# Design review: a minibinder against a Burkholderiaceae activation/secretion protein

Target, a putative activation/secretion signal peptide protein (possibly one domain of it): MIERSQNDVLGVQFRLSKRFGKNFVDDTEIPQQRRNNTVVETGLTDRHYFGAAQFDGSLMLRHGVGDLGAQDDTLADGGGPTWHYRMLVADANLSVPFKLGGQPLRYVTTFRGQFTNDHLYSIDAITIGSRYTVRGFDGEMSLLGDRGFYWRNELQAPIGNTGLSLYGGLDYGHVYGPSTVGLAGTQLAGAVIGLRGGWGTRAGSFSYDLFAGTPVYKPAAFQTARVTAGFQLIYQY

Starting minibinder, 83 residues: KIIILFFMFSPNKIFFLFILINDDDIYIIIAEFNPDNGAIGVLVEDAGPDDDDDDLTREELEQLQEQYMERFRRRFRRRRRRQ

Folding the sequences together gives this model.
């Protein structure tokens, strides 16, 4: 069902997914770690305009099912993880352009939350401490949970007419559930600064991101570098 | 077609990720170097095509990167560190 109003675009989404996987040790498959999963999702999406600002959100019900040849649970009877979970997944993005002293700026905030009463295998858990979740960490360790969220915040500034934009970010995440037992903790916060740009050519487009980050909060036992730097290049043609 | 090249550096780790997405395949290379002991981990994978919608959104690309980083982390750690 699609509804359009002066400031809103509403949508309904359905998805059916199959996921296969095998694990190997020294090029030998380990059959006990083989994955065959079926996932059904349904939910609502919305895009809303507040003048020049834009909101995008979704709320999805995700269900791991036993249909279409999916593998059965082997550990759930003992309180272990299940492939047949039910979860609610929320995503939100808000982009707010504004000016400060004539300088154009943009604030972008992003939220993703995952909520379930089930104990999950790690592939279905929410993870924090990575480039696309809570930044400022080197990726050696991460935290995961059956339920949780992360919240990313970015302030962006174009640098003159150079095609480059400077940004700074502050991210936070918290994980919960049975899968958090034995972790170094359940919360991370990090900060990042960076420089983004893009370049169009007749053959395609480039985008570029050079960044550095640092933890703002971490559990004492969570091992990570105090400073991490990197870059990303994306070419599309 | 999309090519993603990503490097990350810290005092005791150099991390590299390469993703090539074309109409038929997704190719992934992940490598990690530990300069303290010279250890190298490498993961190479051909993920096969997705033929319903050949264009991935930014969110789908990010989920793909995270999935493969988690596979790499799991495969190349001798034991899980408590966090």
């Amino acid at each position: 069902m699609i509804e359009r109003s002066q400031n809103d675009v509403l949508g309904v989404q359905f998805r059916l997914s199959k996921r296969f996987g095998k694990n190997f040790v020294d090029d030998t498959e380990i059959p006990q770690q083989r994955r065959n999963n079926t996932v059904v999702e349904t939910g609502l999406t919305d895009r809303h305009y507040f003048g020049a600002a834009q909101f995008d959100g979704s709320l999805m019900l995700r269900h791991g099912v036993g249909d279409l040849g999916a593998q059965d649970d082997t550990l759930a009877d003992g309180g272990g993880p299940t492939w047949h979970y039910r979860m609610l997944v929320a995503d939100a993005n808000l982009s707010v352009p504004f000016k400060l002293g004539g300088q154009p700026l943009r604030y972008v905030t992003t939220f993703r939350g995952q909520f379930t009463n089930d104990h999950l295998y790690s592939i279905d858990a929410i993870t924090i401490g990575s480039r696309y979740t809570v930044r400022g960490f080197d990726g050696e360790m991460s935290l995961l949970g059956d339920r949780g969220f992360y919240w990313r915040n970015e302030l962006q500034a174009p640098i003159g007419n150079t095609g480059l934009s400077l940004y700074g970010g502050l991210d936070y995440g918290h994980v919960y559930g049975p899968s958090t037992v034995g972790l170094a903790g359940t919360q991370l916060a990090g900060a990042v600064i960076g420089l983004r740009g893009g370049w169009g050519t007749r053959a395609g487009s480039f985008s570029y991101d050079l960044f550095a980050g640092t933890p703002v909060y971490k559990p004492a036992a969570f091992q990570t570098a105090r400073v991490t730097a990197g870059f990303q290049l994306i070419y599309q043609y | 077609k999309i090519i993603i090249l990503f490097f990350m550096f810290s005092p005791n780790k150099i991390f590299f990720l390469f993703i090539l997405i074309n109409d038929d395949d997704i190719y992934i290379i992940i490598a990690e170097f530990n300069p303290d002991n010279g250890a190298i981990g490498v993961l190479v994978e051909d993920a096969g095509p997705d033929d319903d919608d050949d264009d991935l959104t930014r969110e789908e690309l990010e989920q793909l990167q995270e999935q493969y980083m988690e596979r790499f982390r799991r495969r190349f750690r001798r034991r899980r560190r408590r966090q």

The binder's first strand paired, backbone to backbone, with the target strand running from A229 to Y237. Its helix lay against target loops bearing S130, Y132 and D138 to S142. All structures and binding outcomes here were computed, not measured.

Each mutant was made from, and compared with, the best design so far, called the parent. Changes always refer to binder residues.

## E66->Q and Q83->F

Helix residue E66 hydrogen-bonded to target S130, while terminal Q83 had no steady contact. After these changes, the predicted interaction was undisturbed, and the parent stayed. Q66 packed on target Y132 instead, perhaps offsetting the lost bond, and F83 found no partner.

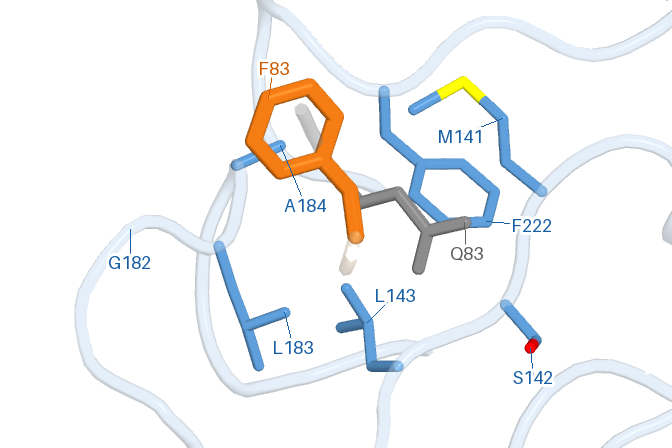
Q83->F near target M141, L143 and F222, with the old side chain gray, the new one orange and target residues blue. Only one of the repeated predictions is pictured each time, with dashes for its possible hydrogen bonds; the discussion ignores those that don't recur across predictions.

## R71->N and R82->Y

In the helix, R71 sat near the like-charged target R35, and R82 made no lasting contact. The mutant likely ranked alongside the parent as a binder and was set aside. The pose shifted, and neither new residue engaged the target, suggesting that the repulsion had cost little.

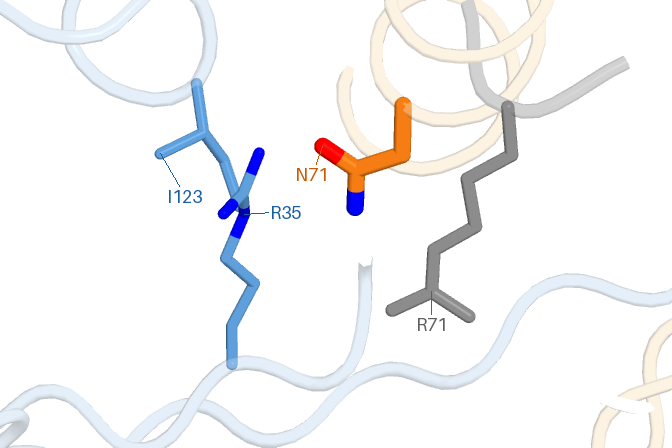
R71->N with target R35 and I123.

## I2->A and M8->Y

On the first strand, I2 rested on target Q236, and M8 on target D138, F211 and T228. In a word, the prediction was neutral, so the parent remained. A2 still reached Q236. Y8 kept methionine's partners and added hydrogen bonds to target T228 and the F137 backbone. However, the pose moved and binder I4 and R73 lost contacts, which may have cancelled any gain.

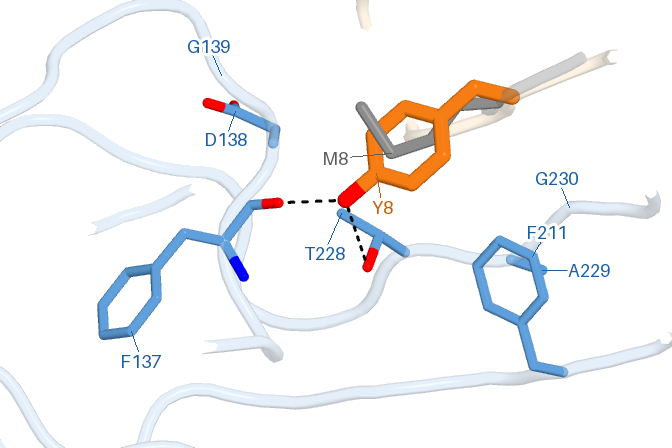
M8->Y among target F137, D138, F211 and T228.

## M8->Q and R71->E

M8 lay against target D138, F211 and T228, and R71 faced target R35. Together, these changes had no appreciable effect on predicted binding and were not kept. Q8 hydrogen-bonded to the D138 backbone but packed only on T228, while E71 formed a salt bridge with R35. New polar contacts may have balanced lost packing.

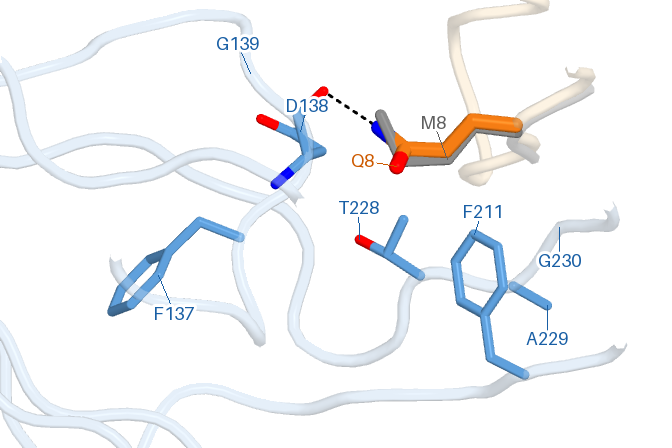
M8->Q with target D138, F211 and T228.

## M8->Q and R77->D

The same change at M8 was paired with one at helix residue R77, which grazed target E140. The modelled interaction was again undisturbed, leaving the parent in place. Q8 behaved as before, D77 had no steady partner, and binder E70 gained a hydrogen bond to target S142. This parent apparently tolerated glutamine without the R35 salt bridge.

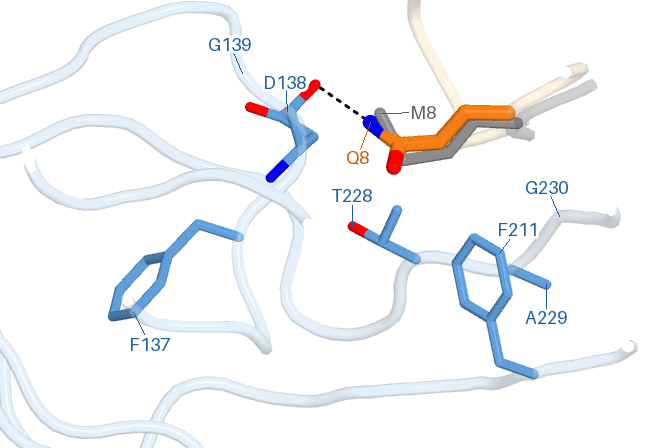
M8->Q beside target D138, G139 and T228.

## E70->R

Helix residue E70 only brushed target S142. With arginine there, the binder likely ranked level with the parent, which was retained. R70 packed on target T127 and hydrogen-bonded to it and to the backbone of target S122 and A125. The contacts do not explain the lack of a gain.

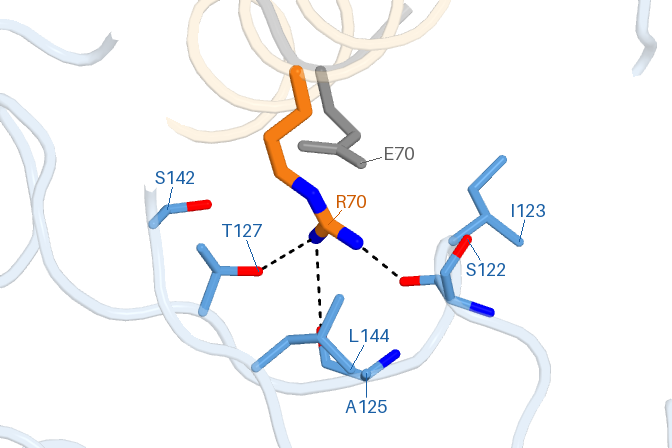
E70->R with target S122, A125, T127 and S142.

## K1->G and I4->V

K1 paired with the backbone of target Y237 and packed against it, while I4 lay on target Q232 and I234. The one-word prediction was better, and this mutant became the parent. G1 kept the backbone bond without the packing, V4 kept both partners, and the pose shifted. Smaller side chains may have let the strand settle, though neither change was tested alone.

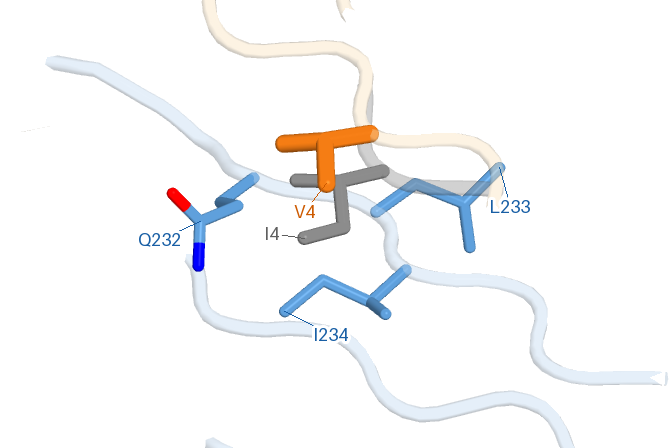
I4->V against target Q232, L233 and I234.

## F6->I and R74->P

Strand residue F6 packed on target R131, F211 and Q232, and helix residue R74 hydrogen-bonded to target S122. These changes impaired predicted binding and were dropped. I6 reached only Q232, P74 had no stable contact, and binder V4 and M8 lost packing as the pose moved. Isoleucine probably could not span what the ring had covered, but proline also disrupts helices, so either could have been responsible.

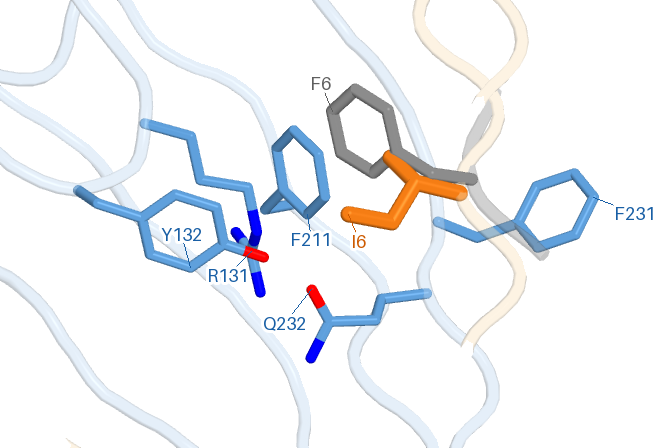
F6->I with target R131, F211 and Q232.

## E66->D and R78->E

E66 hydrogen-bonded to target S130, whereas R78, further along the helix, had no regular partner. Due to this pair, the predicted interaction was reinforced, and both changes were carried forward. D66 kept the S130 bond, packed on target Y132 and hydrogen-bonded to its backbone. The shorter acid may have fitted the loop more closely. E78 made no steady contact, but could have helped by easing repulsion within the arginine-rich helix.

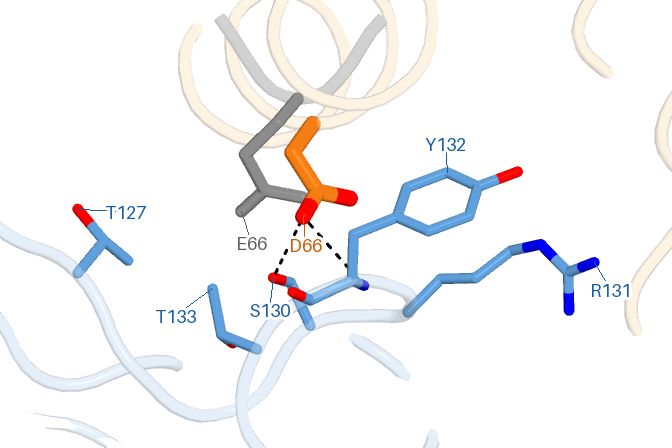
E66->D beside target S130, R131 and Y132.

## R73->F

In this parent, helix residue R73 lay across target G139, E140 and M141 and hydrogen-bonded to target S142. With phenylalanine, the binder likely ranked above the parent, and replaced it. F73 packed on G139 and E140 with no bond to S142. Nearby, binder K13 moved from target D138 onto E140, and binder R77 bonded to the E140 backbone. A flat ring plausibly suited the exposed backbone around glycine better than a flexible, charged chain.

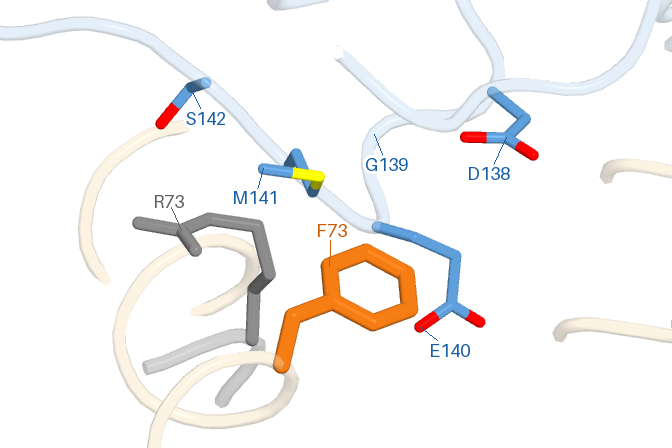
R73->F over target G139, E140, M141 and S142.

## F7->H and E62->K

F7 paired with and packed on target F231, and helix residue E62 leaned on target Y132. In short, the prediction was far worse, and the parent stood. The mutant could not be placed on the target with confidence, so no contacts could be read. Either a more polar ring in the pairing strand or the charge reversal beside Y132 might have been the cause.

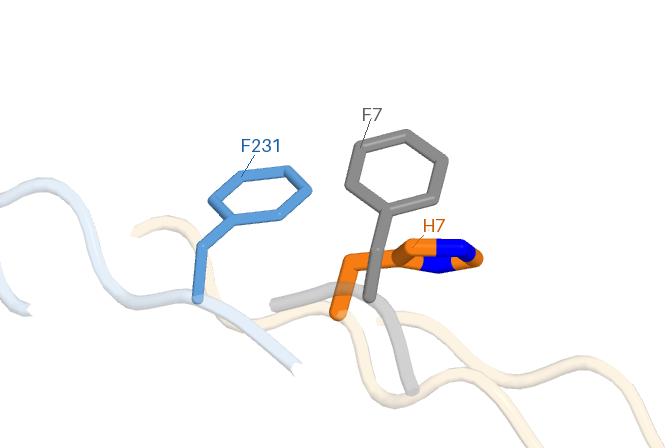
F7->H with target F231.

## D55->N, E59->R and E70->R

Loop residue D55 and helix residue E59 had no steady contacts, while E70 now hydrogen-bonded to target S142. Introduced together, these changes improved predicted binding and gave the next parent. R59 formed a salt bridge with target D91, despite the nearby positive charge of target R112. N55 stayed free, R70 only skimmed target T127 and S142, and binder D66 lost its bonds to the target backbone. Since E70->R alone had been neutral earlier, the new bridge was a plausible but unproven source of the gain.

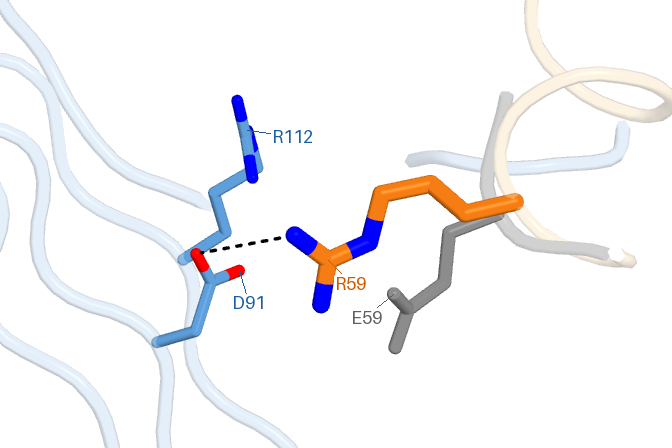
E59->R with target D91 and R112.

## M8->Q

M8 now packed on target D138 and T228. Due to this single change, the predicted interaction was severely undermined, and methionine was retained. Q8 kept both partners and added a hydrogen bond to the D138 backbone, so the contacts do not explain the drop. Glutamine had been tolerated alongside other changes in the starting design, suggesting that its cost depended on the rest of the binder.

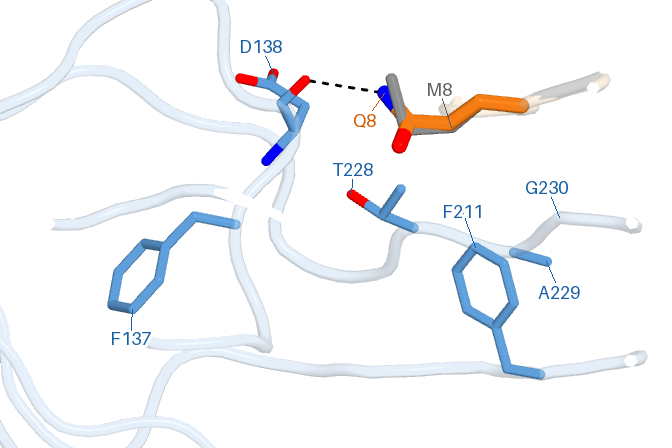
M8->Q among target F137, D138, F211 and T228.

## L5->I and I26->V

L5 paired with the backbone of target L233, and I26, on the third strand, made no consistent target contact. The mutant likely ranked below the parent as a binder and was discarded. I5 kept the pairing and added packing on L233, V26 stayed uninvolved, and binder R80 lost its packing on target E140. These small differences offered no clear explanation.

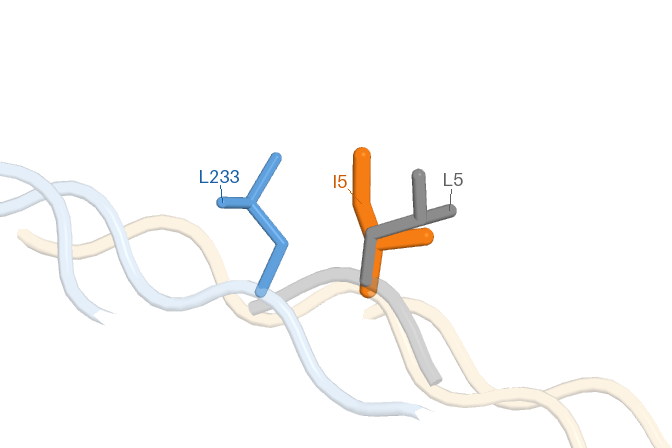
L5->I beside target L233.

## I26->V, G41->F and Q65->N

I26 and fourth-strand G41 had no steady target contacts. Helix residue Q65 packed on target Y132 and hydrogen-bonded to both it and target Q232. Summed up, the prediction was far worse, and the parent was kept. No reliable pose emerged. Asparagine may have been too short to link those partners, or a ring in place of glycine may have disturbed the binder's fold. I26->V, shared with the previous mutant, could not be cleared either.

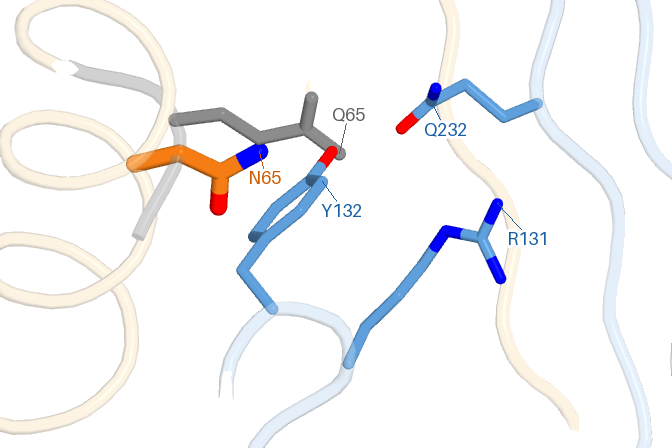
Q65->N with target R131, Y132 and Q232.

## The final design

The best design carried K1->G, I4->V, D55->N, E59->R, E66->D, E70->R, R73->F and R78->E. It had a confidently modelled interface and was predicted to bind far better than the start.

Final sequence: GIIVLFFMFSPNKIFFLFILINDDDIYIIIAEFNPDNGAIGVLVEDAGPDDDDDNLTRRELEQLQDQYMRRFFRRFRERRRRQ

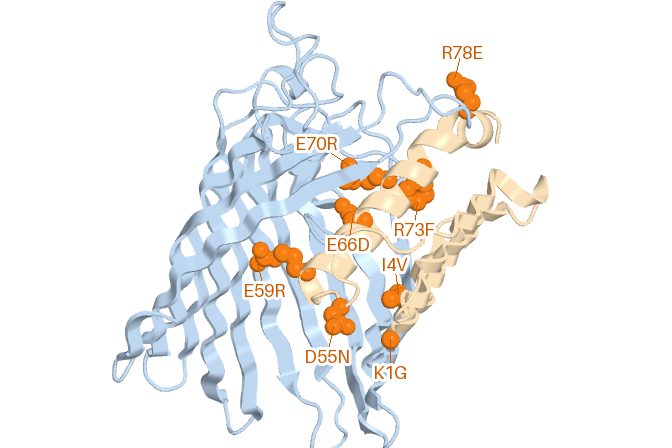
The final complex, with the target pale blue, the binder pale orange and side chains that differ from the start as orange spheres.

## What this target wants

The predictions favored a strand that paired through binder positions 1, 3, 5, 7 and 9 with target Y237 to A229. Small residues served at 1 and 4, with phenylalanine at 6 and 7 and methionine at 8.

On the helix, they favored a ring at 73 over target G139 and E140, the clearest gain from a single change. The preferred design also had aspartate at 66 for target S130, E62 and Q65 against target Y132, and arginine at 59 for target D91. Binder K13 and R80 supplied positive charge for target E140.

The predictions argued against glutamine at 8 in the improved binder. Less certainly, because these changes came in groups, they disfavored isoleucine at 5 or 6, histidine at 7, valine at 26, bulk at 41, lysine at 62, asparagine at 65 and proline at 74. Extra hydrogen bonds alone were a poor guide to predicted binding.